Minibinder mutations at an epoxide hydrolase surface

Target, an epoxide hydrolase from Actinomycetes: MTPFQIDIPQEALDDLRERPIRTRWSPELPGAGWERGVPADYLRGLADYWVNHFDWRKAEAELNQWPQYRTEIDGQTLHFRHIRAEREDALPLLLMHDNPGGIIGLLDVLTPLSRHFHVVAPTMPGFGFSTPLASVGWTVPRTAALFDELMSRLGYERYGAHGGGGGANLSMELGRQVPQRLAGIHVNAYVTIPAGELPELNEDEQRRLGLMQRLMQDGLGFNIIMTTRPQTISHGLHDSPVGQAAWIVEKFKEWTDDDAELPEDAFSRDRILTEVSTQWFTGTQGSISQSYHDVSHDPNAWGPKAKVTVPAAFAVAAGDVTVRSLAEQEANVARWTEFDRGGAYLALEQPELLTSDVRDFFGGLH

Starting minibinder: SALEEFIEIMVAYFKSQQKYSRQLVEELNAVGSDAKKLEIERKYQRLMDENKRNFFRLVQELKRRYQ

All structures and binding effects here are model predictions, so experiments might show something different.

1. The first binder mutant is V11I+F14Y+Q18V, all in helix 1. Val11 touches target Leu198, Phe14 covers target Ile193, Pro194, Ala195 and Trp302, and Gln18 grazes the last two. Predicted binding is reduced, so the starting design remains the parent. Ile11 shifts to target Pro194, while Tyr14 loses Pro194 and Ala195. Poorer loop packing may be responsible.

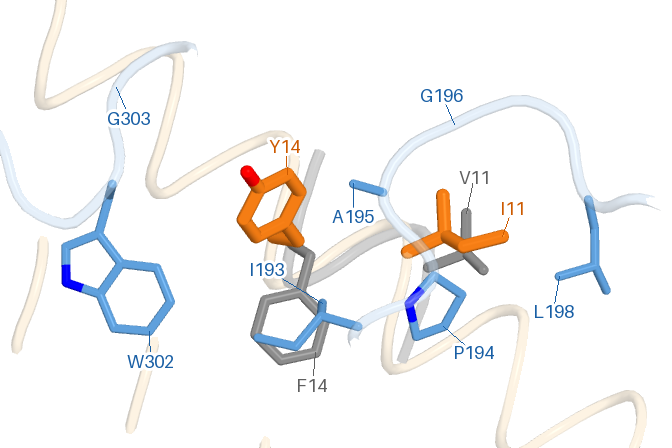
F14Y and V11I, with old side chains gray and new ones orange, beside target Ile193, Pro194, Leu198 and Trp302 in blue. The close-ups each come from a single predicted structure, whose polar contacts are dashed; only those that persist from model to model count as bonds in the text.

2. Q45N shortens a helix 2 side chain resting on target His297. Predicted binding is essentially unchanged, and the parent stays. Asn45 only brushes target His297 and Pro299, suggesting that the glutamine contact contributes little.

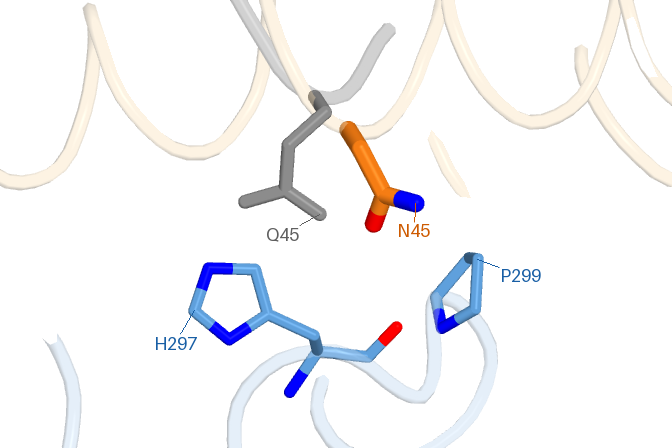
Q45N beside target His297 and Pro299.

3. In I9L+S21G+L24A, Ile9 has no lasting target contact, Ser21 hydrogen-bonds to the target backbone at Pro299 and Gly303 and touches Trp302, and Leu24 meets target Pro299. The mutant performs about like the parent in silico and is not kept. Gly21 loses the hydrogen bonds, while Ala24 still reaches Pro299. Those bonds may be dispensable, or offset by new packing of binder Phe14 and Phe56 on target Met216.

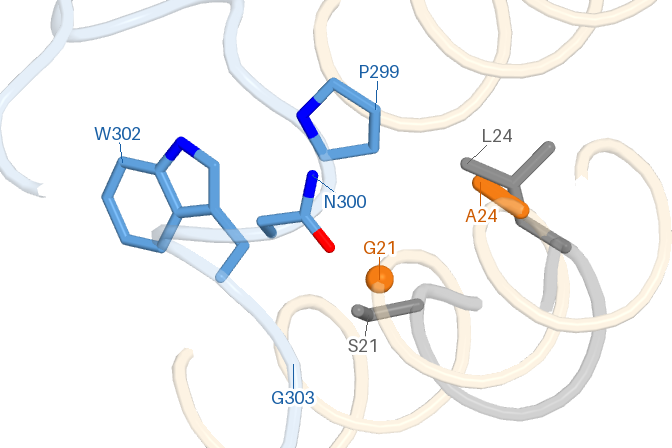
S21G and L24A near target Pro299, Trp302 and Gly303.

4. S21P+K52I+V59E replaces that serine along with Lys52, which hydrogen-bonds to target Thr227, and Val59, which sits against target Met216 and Gln217. Predicted affinity falls sharply. No reliable complex emerges, but proline could distort helix 1, and glutamate may suit the methionine surface poorly.

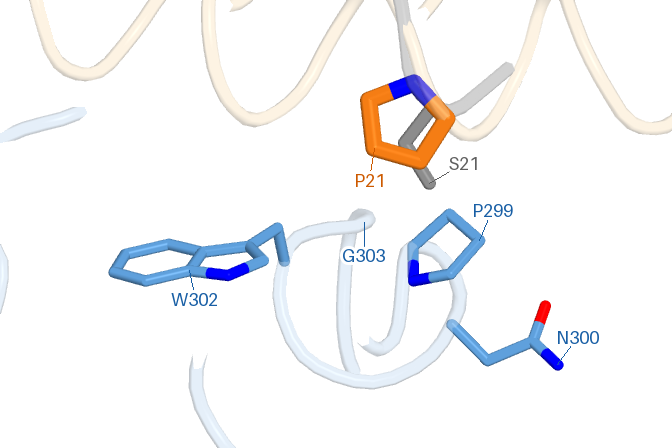
S21P with target Pro299, Trp302 and Gly303.

5. F14G removes the ring lying across target Ile193, Pro194, Ala195 and Trp302. This mutant outperforms the parent in silico and replaces it. Gly14 makes little contact, but binder Met10, Tyr13 and Lys15 now reach target Ile193, Trp302 and Gly196, respectively. In this background, losing bulk may let the neighbors settle against the loops.

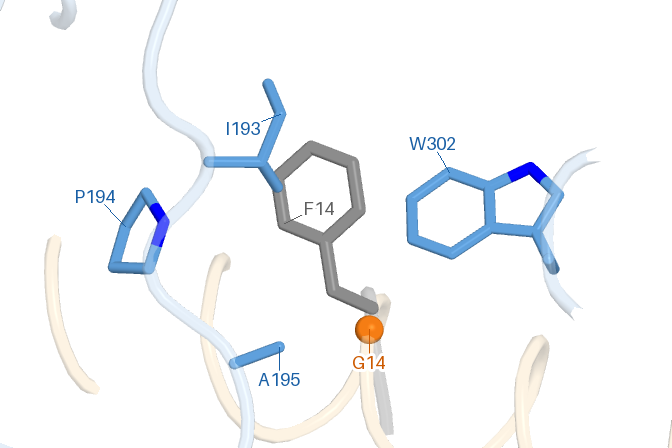
F14G facing target Ile193, Pro194, Ala195 and Trp302.

6. I7M+G14F+V59F restores the ring and changes Ile7, on target Leu209, and Val59, on target Met216 and Gln217. The calculation strongly disfavors it. Met7 and Phe59 both reach more target residues, but the contacts just gained by binder Met10, Tyr13 and Lys15 vanish. Together, the larger side chains may hold the helices in a poorer position.

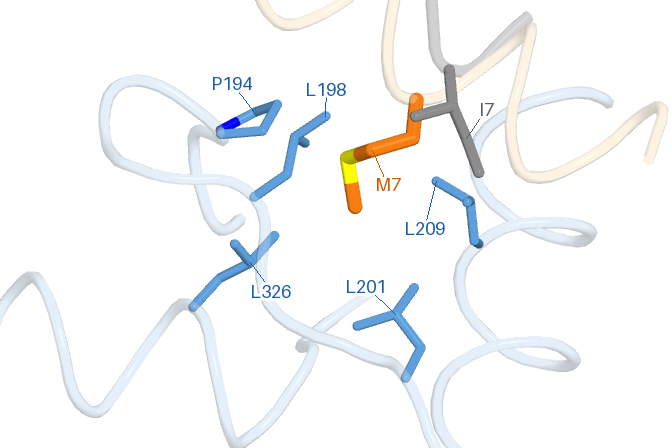
I7M among target Pro194, Leu198, Leu201 and Leu209.

7. Q18Y puts an aromatic ring where glutamine skims target Ala195 and Trp302. The mutant is predicted to bind much worse. Tyr18 meets target Pro304, and binder Ser21 gains packing on target Gly303 but loses its bond to Pro299. The ring may disturb the fit against this loop, since losing that bond was tolerated in mutant 3.

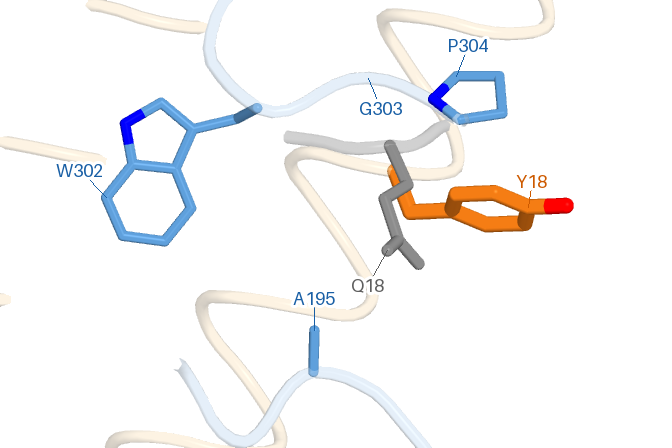
Q18Y near target Ala195, Trp302 and Pro304.

8. G14F+Q45L+L62N changes three lightly engaged positions: Gly14 near target Ala195 and Trp302, Gln45 near target His297, and Leu62 near target Gln213 and Gln217. Predicted affinity holds about level, and the parent stays. Leu45 packs against target His297 and Pro299, and Asn62 hydrogen-bonds to both glutamines. Phe14 regains loop packing, but contacts lost by binder Met10, Tyr13 and Ser21 may cancel these gains.

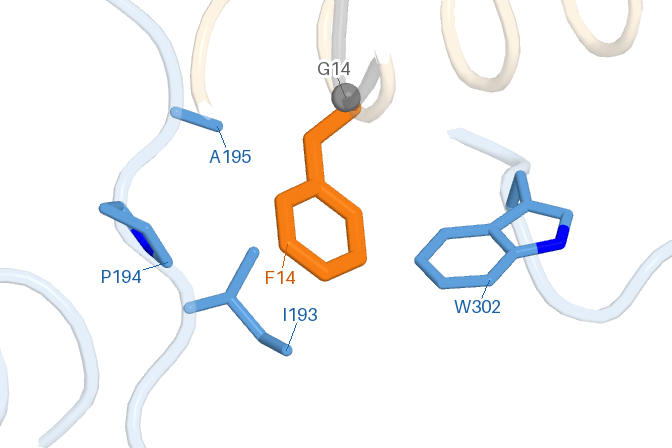
G14F beside target Ile193, Pro194 and Trp302.

9. Next is A2I+L3F+K52E. Leu3 rests on target Gln206 and Leu209, while Ala2 and Lys52 lightly touch target Gln213 and Thr227, respectively. The mutant underperforms badly in silico. Without a dependable pose the cause is unclear, though crowding at the start of helix 1 and the charge reversal are both candidates.

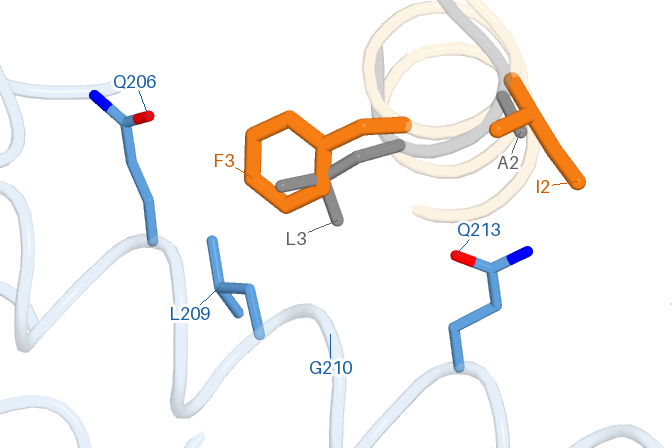
L3F and A2I with target Gln206, Leu209 and Gln213.

10. L3I+V11I+K63T alters Leu3 (on target Gln206 and Leu209), Val11 (on target Pro194, Gly196 and Leu198) and Lys63 (on target Gln217 and salt-bridged to Asp218). Predicted binding is greatly reduced. The new residues retain only Leu209, Pro194 and Gln217, respectively. Thinner packing and the missing charge pair probably both contribute.

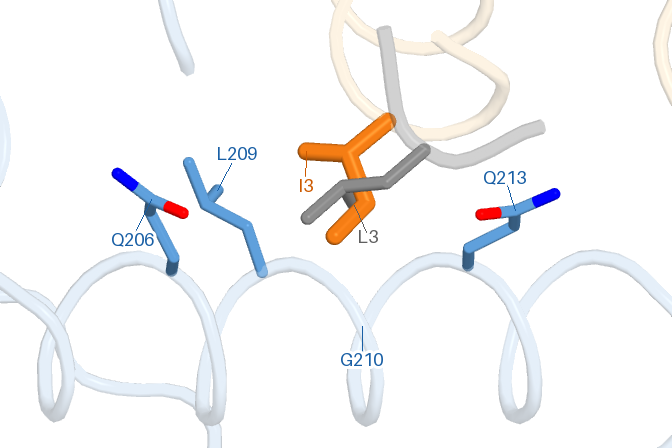
L3I next to target Gln206 and Leu209.

11. With A2E+M48Y+F55Y, the affected residues are Ala2, near target Gln213, Met48, against target Trp302, and Phe55, against target Met216. There is a steep fall in predicted affinity. The binder cannot be placed with confidence, so contacts offer no explanation and no single mutation can be blamed.

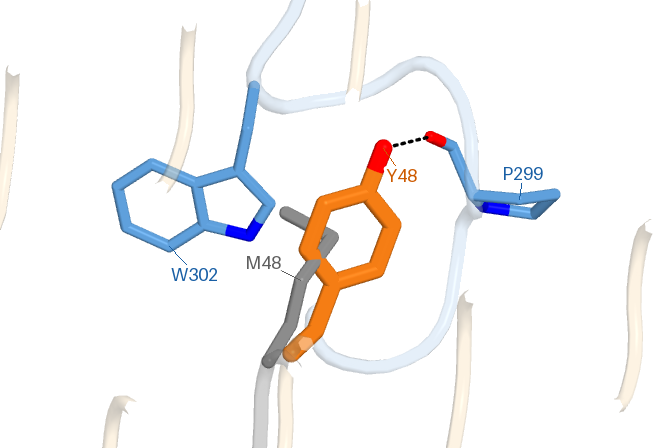
M48Y with target Pro299 and Trp302.

12. S21G+Q45L+M48Y changes Ser21, bonded to the backbone of target Pro299 and Gly303, Gln45, grazing target His297, and Met48, on target Trp302. Predicted binding is improved, making this the new parent. Tyr48 hydrogen-bonds to the target Pro299 backbone and packs against Pro299 and Trp302. Leu45 covers target His297 and Pro299, and binder Glu41 also reaches that proline. Helix 2 seems to take over the serine's hold on the loop, although the mutations are not separated here.

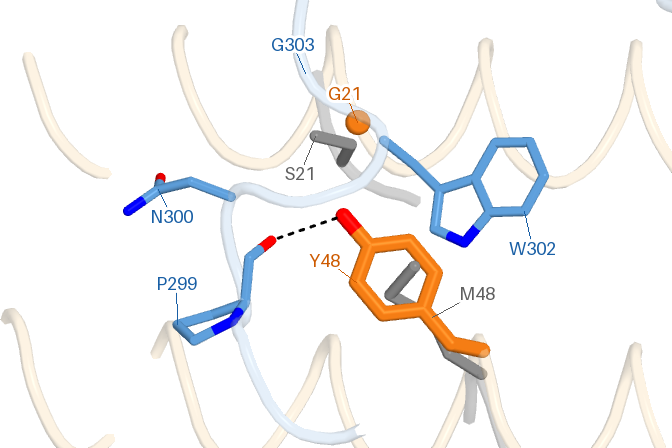
S21G and M48Y around target Pro299, Trp302 and Gly303.

13. F6E+V11L+L45F swaps three nonpolar residues: Phe6 on target Met212, Gln213 and Met216, Val11 on target Pro194 and Leu198, and Leu45 on target His297 and Pro299. It is heavily disfavored by the calculation. No trustworthy pose results, but a charge replacing the ring beside two methionines is a plausible cause.

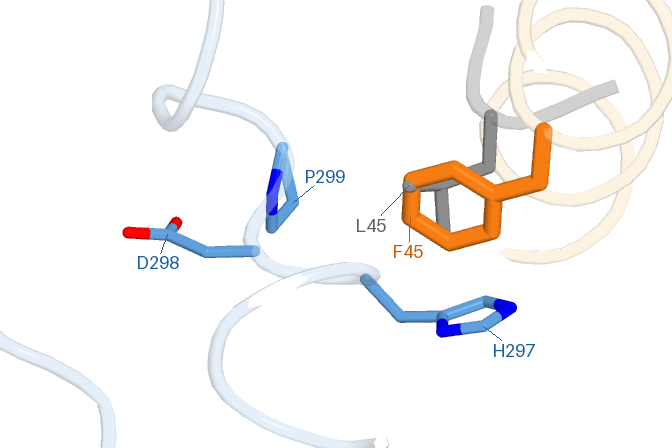
L45F by target His297, Asp298 and Pro299.

14. L24E puts a carboxylate where leucine in helix 1 meets target Pro299. Predicted affinity drops substantially. Glu24 still touches the proline, but binder Glu41 leaves it, and binder Leu3 and Lys15 lose contacts too. Repulsion between the glutamates could outweigh a new hydrogen bond from binder Asp49 to target His297.

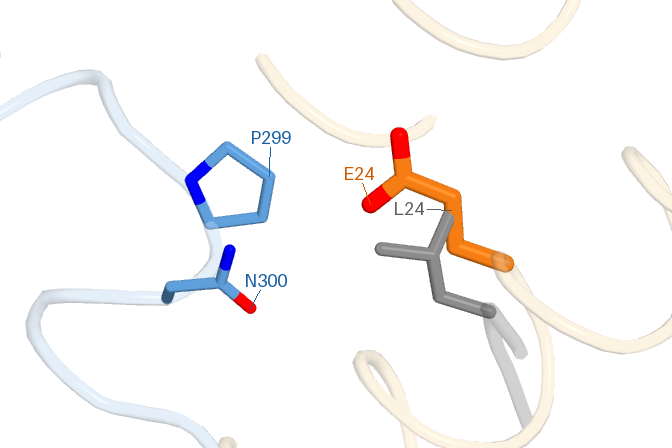
L24E beside target Pro299 and Asn300.

15. G14F+L28K+L62N replaces residues with only glancing contacts: Gly14 at target Pro194 and Ala195, Leu28 at target Asn300, and Leu62 at target Gln213 and Gln217. The mutant is predicted to bind better and becomes the parent. Phe14 covers target Ile193, Pro194 and Trp302, at the expense of contacts from binder Met10 and Tyr13. Asn62 bonds to both glutamines, the binder's Ala2 backbone bonds to target Gln213, and Lys28 stays peripheral. The hydrogen bonds may help, but G14F and L62N also appeared in the neutral mutant 8, so the background or Lys28 probably matters.

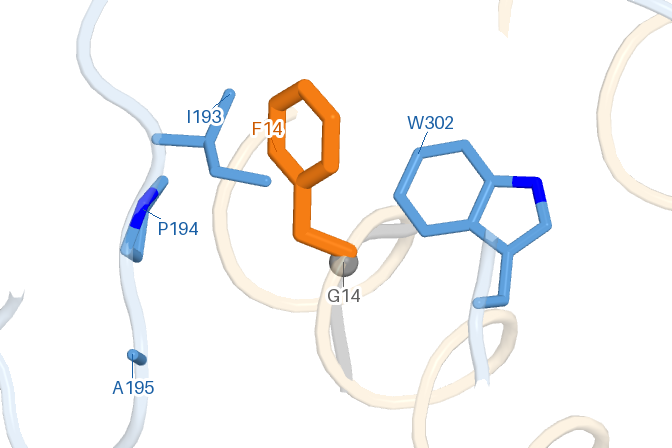
G14F against target Ile193, Pro194 and Trp302.

16. In V11E+Y13R+E41I, Val11 contacts target Pro194 and Leu198, Tyr13 skims target Trp302, and Glu41 lies on target Pro299. The mutant underperforms by a wide margin in silico. Its placement is uncertain, though burying Glu11 against nonpolar residues would likely be costly.

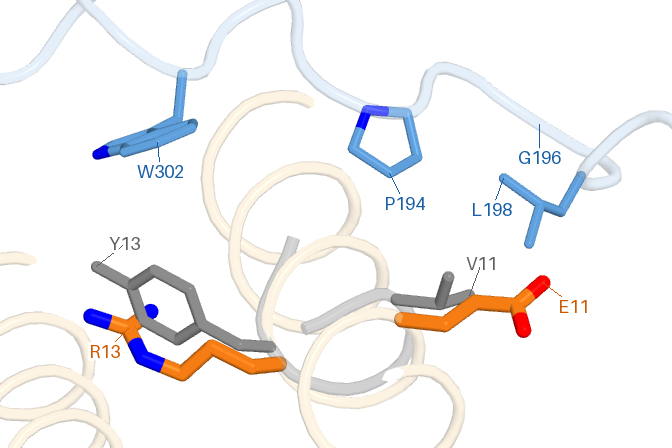
V11E and Y13R laid onto the parent's pose, near target Pro194, Leu198 and Trp302.

17. K15Y+L45V+Y48M changes Lys15, which grazes target Gly196, Leu45, on target His297 and Pro299, and Tyr48, on target Pro299 and Trp302. Predicted affinity falls. Tyr15 finds no stable partner, Val45 loses His297, and Met48 keeps the packing but lacks the backbone hydrogen bond. This fits a useful role for the binder's Leu45 and Tyr48 together.

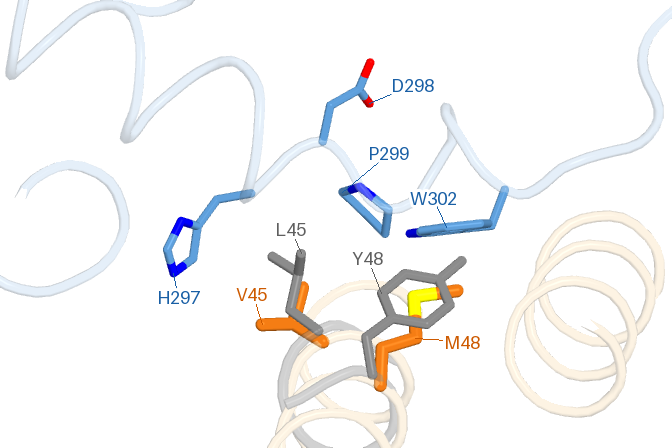
Y48M and L45V with target His297, Pro299 and Trp302.

The best design is mutant 15, which differs from the start by S21G+L28K+Q45L+M48Y+L62N and is predicted to bind far better, with a confidently modelled interface: SALEEFIEIMVAYFKSQQKYGRQLVEEKNAVGSDAKKLEIERKYLRLYDENKRNFFRLVQENKRRYQ

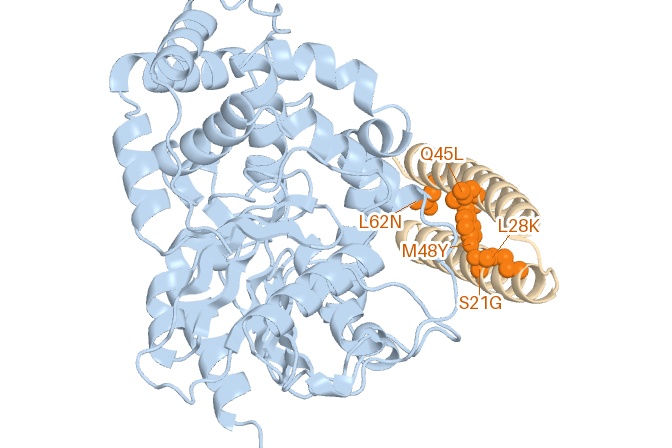
The final complex, with the target pale blue, the binder pale orange and side chains that differ from the start as orange spheres.

Against this target, the predictions favor a largely nonpolar binder face. Binder Leu3 and Ile7 cover target Leu209, binder Phe6, Phe55 and Val59 surround target Met216, and binder Phe56 meets target Leu220 and Ile224. Valine at position 11 suits target Pro194 and Leu198, while position 14 takes glycine or phenylalanine depending on context. Around target Pro299 and Trp302, the favored combination is binder Gly21, a nonpolar residue at 24, Leu45, and Tyr48 with its backbone hydrogen bond. At the polar edge, binder Gln60 and Asn62 bond to target Gln217, Asn62 also to Gln213, and binder Lys63 pairs with target Asp218.

The clearest things to avoid are tyrosine at binder position 18 and glutamate at 24, each strongly disfavored on its own. Proline at 21 and charges at 6, 11 or 59 also look risky, though those predictions come only from combined mutations.